# Nanobody mutations against a Bacillaceae 2OG-Fe(II) oxygenase

The target is a 2OG-Fe(II) oxygenase from Bacillaceae, possibly a single domain of it. The site spans strands and loops that carry a mix of aromatic, aliphatic and polar side chains.

Target sequence: MNGQVPAENGECLQILNYGLGEEYKPHFDFFPPHMVDAGKGGQRVGTFLIYLNEVGEGGETVFSKAGLSIVPNKGSAIYFHYANEQGQLDRLSVHSSLPVKKGEKWAATKWIRERNIFQSY

Starting nanobody (VHH, 125 residues): QVQLVESGGGLVQAGGSLRLACIASGRTLNLQAMAWFRQAPGKEREFVAAIAWFDGSTYYGESVKGRFTISRDNAKNTVYLQMNRLKPEDTAVYFCAASKAYSGDFDRPENANFWGQGTQVTVSS

The two are predicted to dock like this:
């Protein structure tokens, strides 16, 4: 199922780049409840993360509470889902991108909303 | 390497308006959000407004909602903050911030990757 998303629920593909020493500190992809805009497809429910290159060293995606560390391999992808049918949010989905130690990291993300959102960029 | 430069600050009477601008330069291709924060003397930096790069969605702090409008000009990598009906409580240094990722926690200053030097806004009574 990797790489397939309902187009109507997915945000536009976002390209992320991390140069040497850059990181993304632990965070959630879902919005705080007071920031959710129901008219824009509502809350996020899942994330596709696609690795676009081989990173020389570092740049692992770490789910610290879930105990997972994923080495970015060019062309591979992961999906993680963090909302249930009742709208409860899974805080085990907290994750980070470790500092890049050699080279750079390119990734694409596709955030999936609970409802249809159409955004062109 | 992203450089952010704010402009448009100044002195204004209560009830007046100002428009701030923030120009991003350098490696801006991968920016996912830009935001305004402000800091009054002796206080912590406060979220004011943010705009998501991918869909143009806007978000506001409660104290400014309805009075301030954030917008962007994609062709110039520029974000604006239109501040209307200004109050003395809006007096602060206003900082532009940018993030390489649009996480759900974008209203927290620790999640910004780049900061401008700030521009002073002073609202007299």
């Amino acid at each position: 199922m990797n790489g397939q998303v309902p187009a109507e629920n997915g945000e536009c593909l976002q390209i992320l780049n991390y140069g040497l020493g850059e990181e993304y500190k632990p965070h959630f992809d879902f919005f705080p409840p007071h920031m959710v805009d129901a008219g824009k497809g509502g809350q996020r429910v899942g994330t596709f993360l696609i690795y676009l290159n081989e990173v020389g060293e570092g740049g692992e995606t770490v789910f610290s509470k879930a105990g997972l560390s994923i080495v970015p391999n060019k062309g591979s992808a992961i999906y993680f889902h963090y909302a249930n049918e009742q709208g409860q949010l899974d805080r085990l989905s907290v994750h980070s991108s470790l500092p890049v130690k050699k080279g750079e990291k390119w990734a694409a993300t596709k955030w999936i909303r609970e409802r249809n959102i159409f955004q062109s960029y | 390497q992203v450089q952010l430069v704010e402009s448009g600050g100044g002195l204004v009477q209560a009830g007046g308006s100002l428009r701030l601008a923030c120009i991003a330069s350098g490696r801006t291709l991968n920016l996912q959000a830009m935001a305004w924060f402000r800091q009054a003397p002796g206080k912590e930096r406060e979220f004011v407004a943010a705009i998501a790069w991918f869909d143009g969605s806007t978000y506001y702090g409660e104290s400014v909602k309805g009075r301030f409008t954030i917008s962007r000009d994609n062709a110039k990598n520029t974000v604006y903050l239109q501040m209307n009906r200004l109050k003395p409580e809006d007096t602060a240094v206003y900082f532009c911030a940018a993030s390489k990722a649009y996480s759900g926690d974008f209203d927290r200053p620790e999640n910004a990757n780049f900061w401008g030097q700030g521009t002073q806004v002073t609202v007299s009574s």

Every structure here is computed, and every verdict on binding is a prediction drawn from a modeled interface, not a measurement. Numbering is sequential along each chain and follows no antibody scheme. Target residues are marked as such; all others belong to the nanobody. The starting design, which cannot be placed reliably on the target, is the first lead.

## CDR2 and the middle of CDR3

The first candidate combines F54L in CDR2 with G104P in CDR3, and the pair shifts predicted binding unfavorably. Neither design docks convincingly, so no contacts explain the loss, and the two mutations cannot be judged separately.

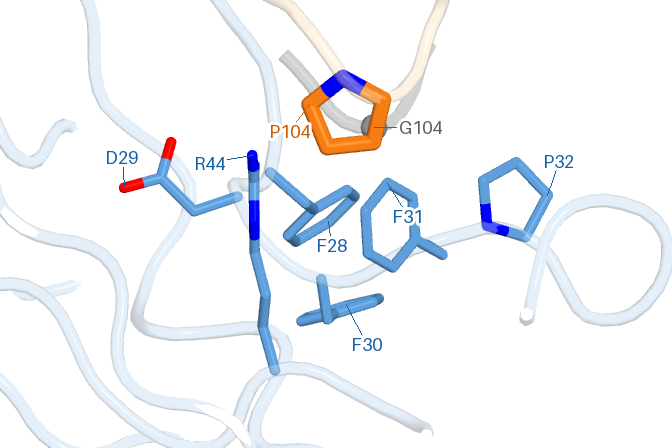
G104P near target F28, D29, F30 and R44, with the old side chain gray, the new one orange and target residues blue. In every panel, a dashed line is a polar contact in that particular model; a bond that most other predictions lack is treated as absent in the text.

S103G in CDR3 against the current lead: the predicted advantage goes to the candidate. A credible pose appears, with the G103 backbone hydrogen-bonding to target Y24. Glycine has no side chain and allows unusual backbone angles, which may let the loop settle closer to the surface. S103G is carried forward.

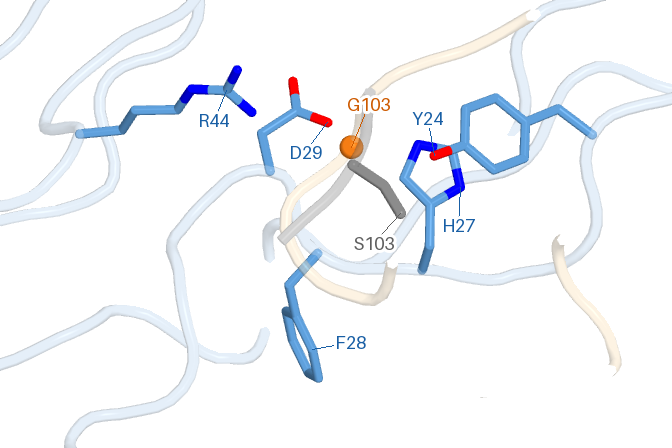
S103G near target Y24, H27, F28, D29 and R44.

With D55E in CDR2 and Y102D in CDR3, modeled binding appears greatly diminished. In the lead, D55 only grazes target K40, while the Y102 backbone hydrogen-bonds to target R44. The candidate has no dependable pose. Trading an aromatic ring for a small acid may unsettle CDR3, though D55E could contribute.

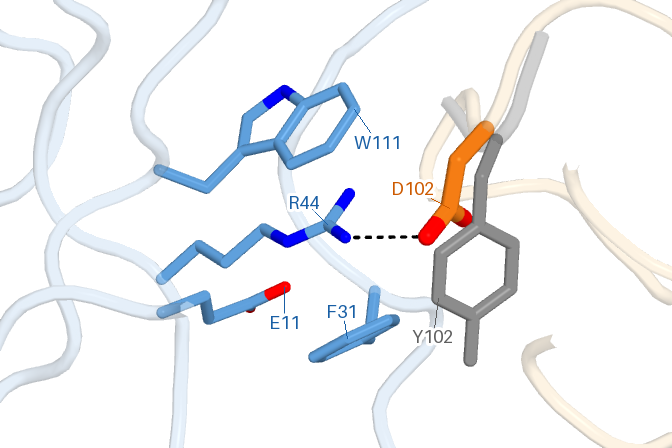
Y102D near target E11, F31, R44 and W111.

The model estimates that A101L together with Y102D sharply weakens binding. A101 rests against target Y24 in the lead, and the candidate again fails to dock reliably. Y102D is common to both losses, but it is never tested alone, and leucine may also crowd the space that alanine fits.

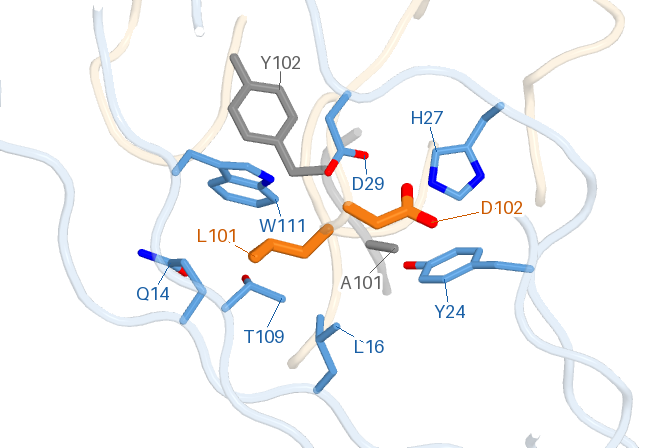
A101L and Y102D near target Q14, L16, Y24 and W111.

## Along CDR3, from position 99 to 105

S99R, placed in the current lead, shifts predicted binding very favorably. Serine makes no consistent contact, whereas the longer arginine reaches target Y24 and hydrogen-bonds to it. D105 gives up its bond to the target F28 backbone and now packs against and hydrogen-bonds to target Y24. The backbone bond to target R44 passes from Y102 to G103, and F54 leaves target C12. The gain plausibly comes from organizing the loop around the target tyrosine. The lead now carries S99R and S103G.

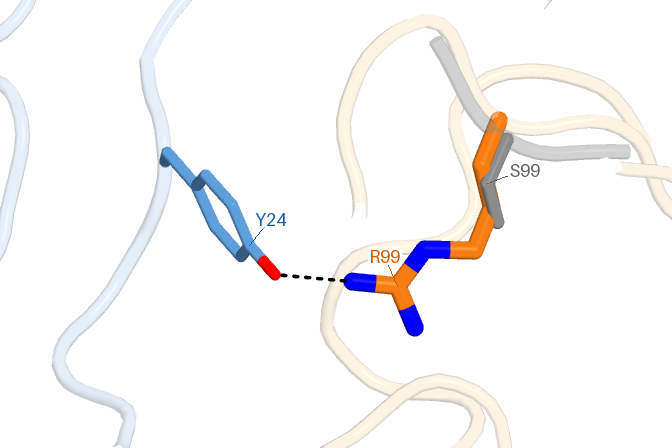
S99R beside target Y24.

D105T against the current lead: a large predicted advantage to the lead. D105 hydrogen-bonds to target Y24 and lies against target Y24 and H27, but with threonine no trustworthy pose remains. A neutral, branched side chain probably cannot reproduce the carboxylate's bonding geometry.

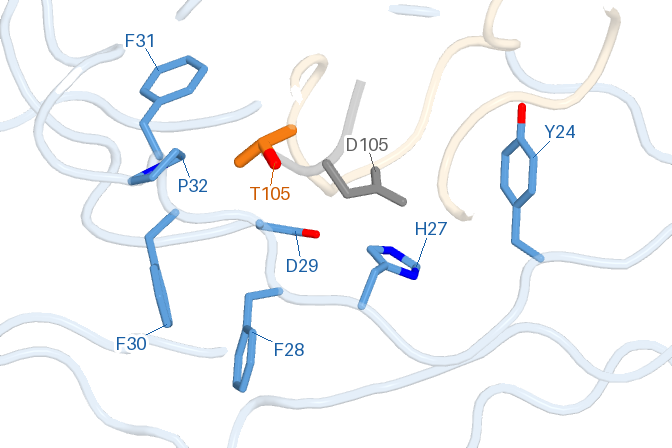
D105T near target Y24, H27, F28 and F31.

In the presence of G104E, computed binding appears much diminished. G104 makes backbone-to-backbone hydrogen bonds with target F28 and D29, while the candidate cannot be placed with confidence. So close an approach likely leaves little room for a side chain, especially an acidic one beside target D29.

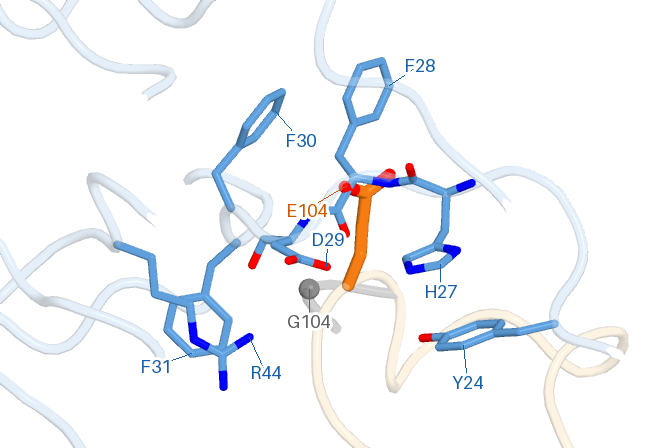
G104E laid onto the earlier design's pose, near target F28, D29, F30 and R44.

The model estimates that R99W greatly reduces binding. Tryptophan only brushes target Y24, where arginine forms a hydrogen bond. D105 switches from target Y24 back to the target F28 backbone, and the bonds from G103 to target R44 and from N30 to target N17 disappear. Bulk alone seems no substitute for arginine's flexible reach and polar tip.

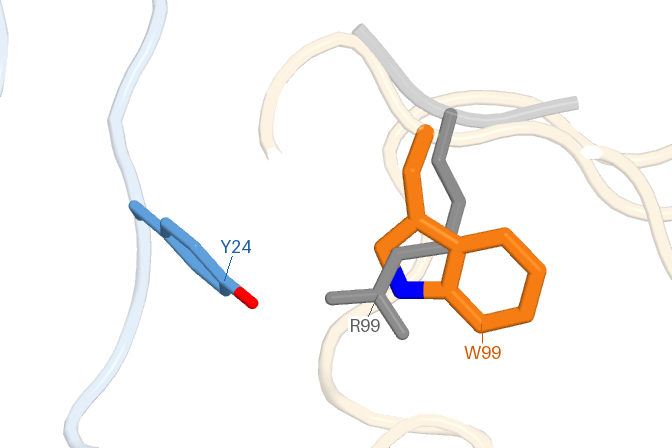
R99W beside target Y24.

Placing T58D in CDR2 and R99I in the current lead shifts predicted binding very unfavorably. T58 skims target K40 and R99 bonds to target Y24, but neither replacement holds a contact, and the pose moves. In CDR1, R27 gains a hydrogen bond to target N17 and a salt bridge with target E22, and L29 meets target I15. Meanwhile, N30 loses target N17 and Q32 loses its bond to the target I15 backbone. Removing arginine is a likely cause, given R99W, although the share due to T58D is unknown.

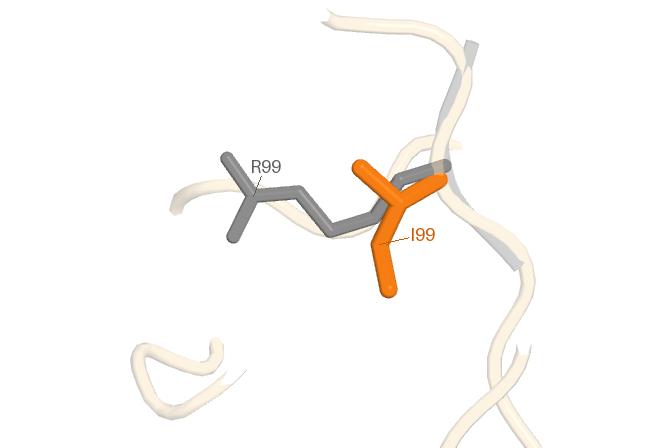
R99I, with the old binder laid onto the new pose and no target residue close enough to draw.

G104Y against the current lead: the prediction strongly favors the lead. The glycine backbone pairs with target F28 and D29, and tyrosine leaves no reliable pose. Since a neutral ring fares as poorly as glutamate, size or backbone geometry is a likelier problem than charge alone.

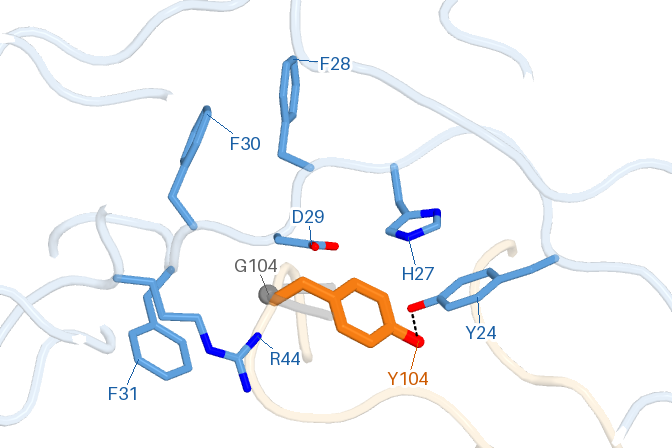
G104Y near target F28, D29, F30 and R44.

With A101Y, modeled binding appears far weaker. Alanine sits against target L16 and Y24. Tyrosine lies against target Y18 and Y24 and hydrogen-bonds to the target N17 backbone, while F54 picks up target E11. However, N30 loses its hold on target N17, and Q32 its bond to target I15. The larger ring may make its own contacts at the cost of displacing CDR1.

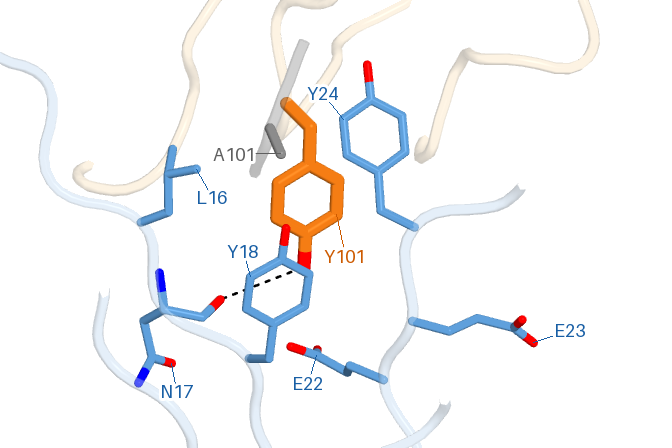
A101Y near target L16, N17, Y18 and Y24.

The model estimates that A101H with D105T severely diminishes binding. In the lead, both positions touch target Y24, with A101 also on target L16 and D105 on target H27. The candidate has no convincing placement. D105T does this alone, so the effect of histidine is unresolved.

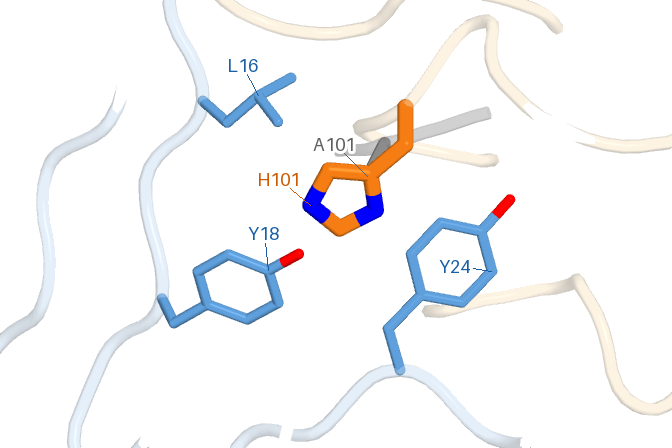
A101H near target L16, Y18 and Y24.

## CDR1 at target N17

N30I, placed in the current lead, leaves predicted binding about where it was. Asparagine touches and hydrogen-bonds to target N17, while isoleucine finds no lasting partner. K100 also stops packing against target E22, and the backbone bond to target R44 returns from G103 to Y102. The N30 contact thus looks dispensable, and its loss alone is unlikely to explain the earlier setbacks. The lead keeps N30.

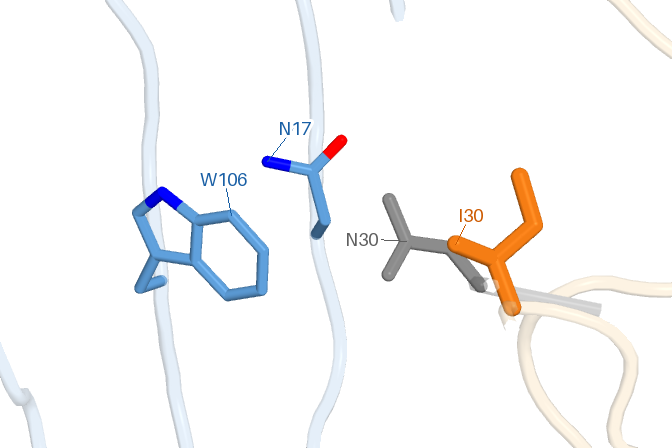
N30I near target N17 and W106.

## The target loop from F31 to M35

D107W in CDR3 against the current lead: roughly a tie in predicted binding. Aspartate touches target M35, and tryptophan extends this to target P32. Y102 gains a backbone bond to target R44, but N30 loses target N17 and K100 loses its packing against target E22. These gains and losses may cancel, and the mutation is not kept.

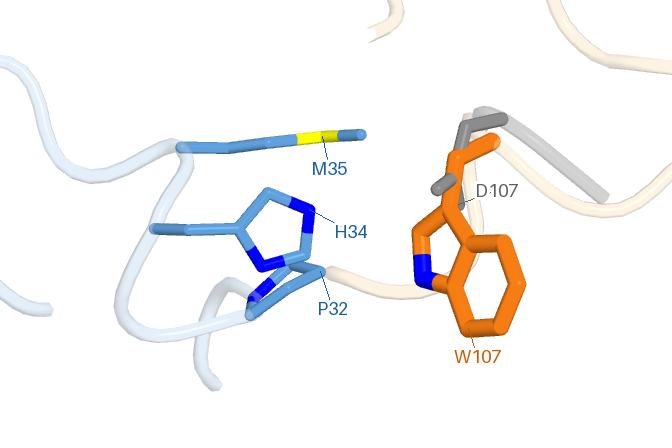
D107W near target P32, H34 and M35.

In the presence of Y59R in CDR2, computed binding appears greatly diminished. Tyrosine rests against target F31, whereas the arginine candidate does not dock reliably. A flexible, charged side chain is probably a poor replacement for a ring on this nonpolar patch.

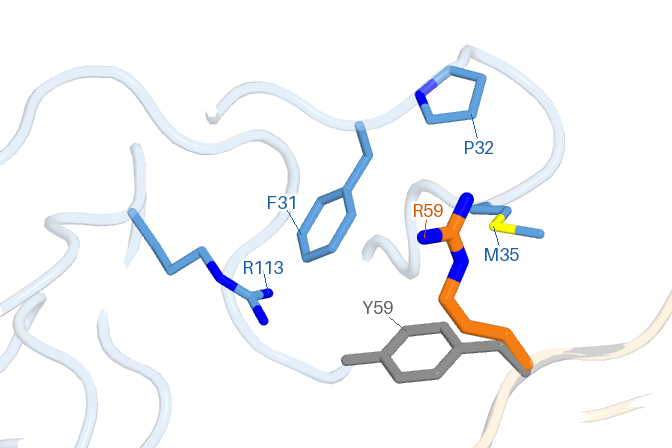
Y59R laid onto the earlier design's pose, near target F31, P32, M35 and R113.

The model estimates that F54N with Y59W, both in CDR2, boosts binding. Position 54 stays peripheral: phenylalanine grazes target Q14, and asparagine grazes target L13 and Q14. W59 keeps the contact with target F31 and adds target M35. Elsewhere, Y102 now packs against target W111, and F106 against target P32. The broader ring plausibly covers the nonpolar patch better, but neither mutation is tested alone. Both are carried forward.

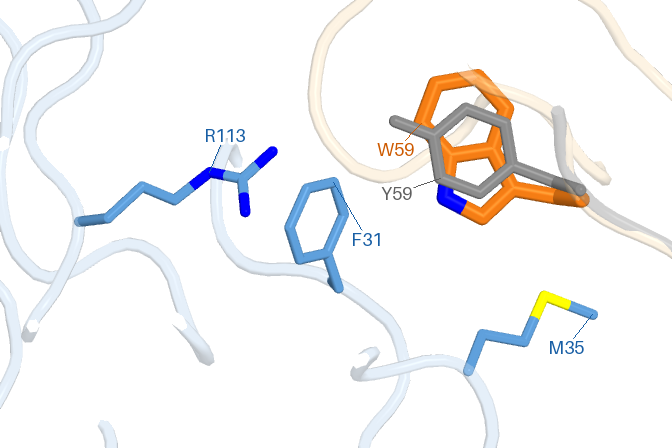
Y59W near target F31, M35 and R113.

## The whole interface

The best design carries F54N, Y59W, S99R and S103G. It has a confidently modeled interface and far better predicted binding than the start.

Final sequence: QVQLVESGGGLVQAGGSLRLACIASGRTLNLQAMAWFRQAPGKEREFVAAIAWNDGSTWYGESVKGRFTISRDNAKNTVYLQMNRLKPEDTAVYFCAARKAYGGDFDRPENANFWGQGTQVTVSS

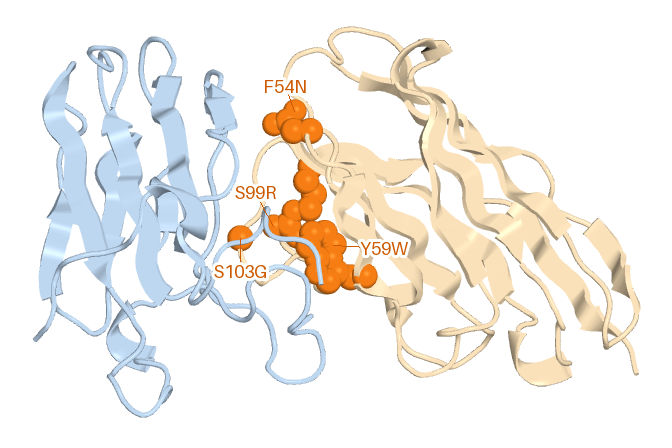
The final complex, with the target pale blue, the nanobody pale orange and side chains that differ from the start as orange spheres.

The predictions favor a CDR3 that fits closely around target Y24. That means a long hydrogen-bond donor at 99 (arginine), a small side chain at 101 (alanine) and a carboxylate at 105 (aspartate). They also favor glycine at 103 and 104, where the backbone itself bonds to target Y24, R44, F28 and D29. Y102, which bonds to target Q14 and lies against target W111, seems worth keeping.

The nonpolar patch of target F31, P32 and M35 appears to suit aromatic rings, supplied by W59, F106 and framework F47. Along the target strand, Q32 bonds to the target I15 backbone and K100 to target N17, with K100 also forming a salt bridge to target E22. Of these residues, only position 59 is probed by mutation. Positions 30 and 107 tolerate the replacements tried, without predicted gain.

The predictions argue against a side chain at 104, a large ring at 101, hydrophobic replacements at 99, threonine at 105, arginine at 59 and probably aspartate at 102. Added contacts seem to help only when the network around target Y24 and the fit of the neighboring loops are preserved.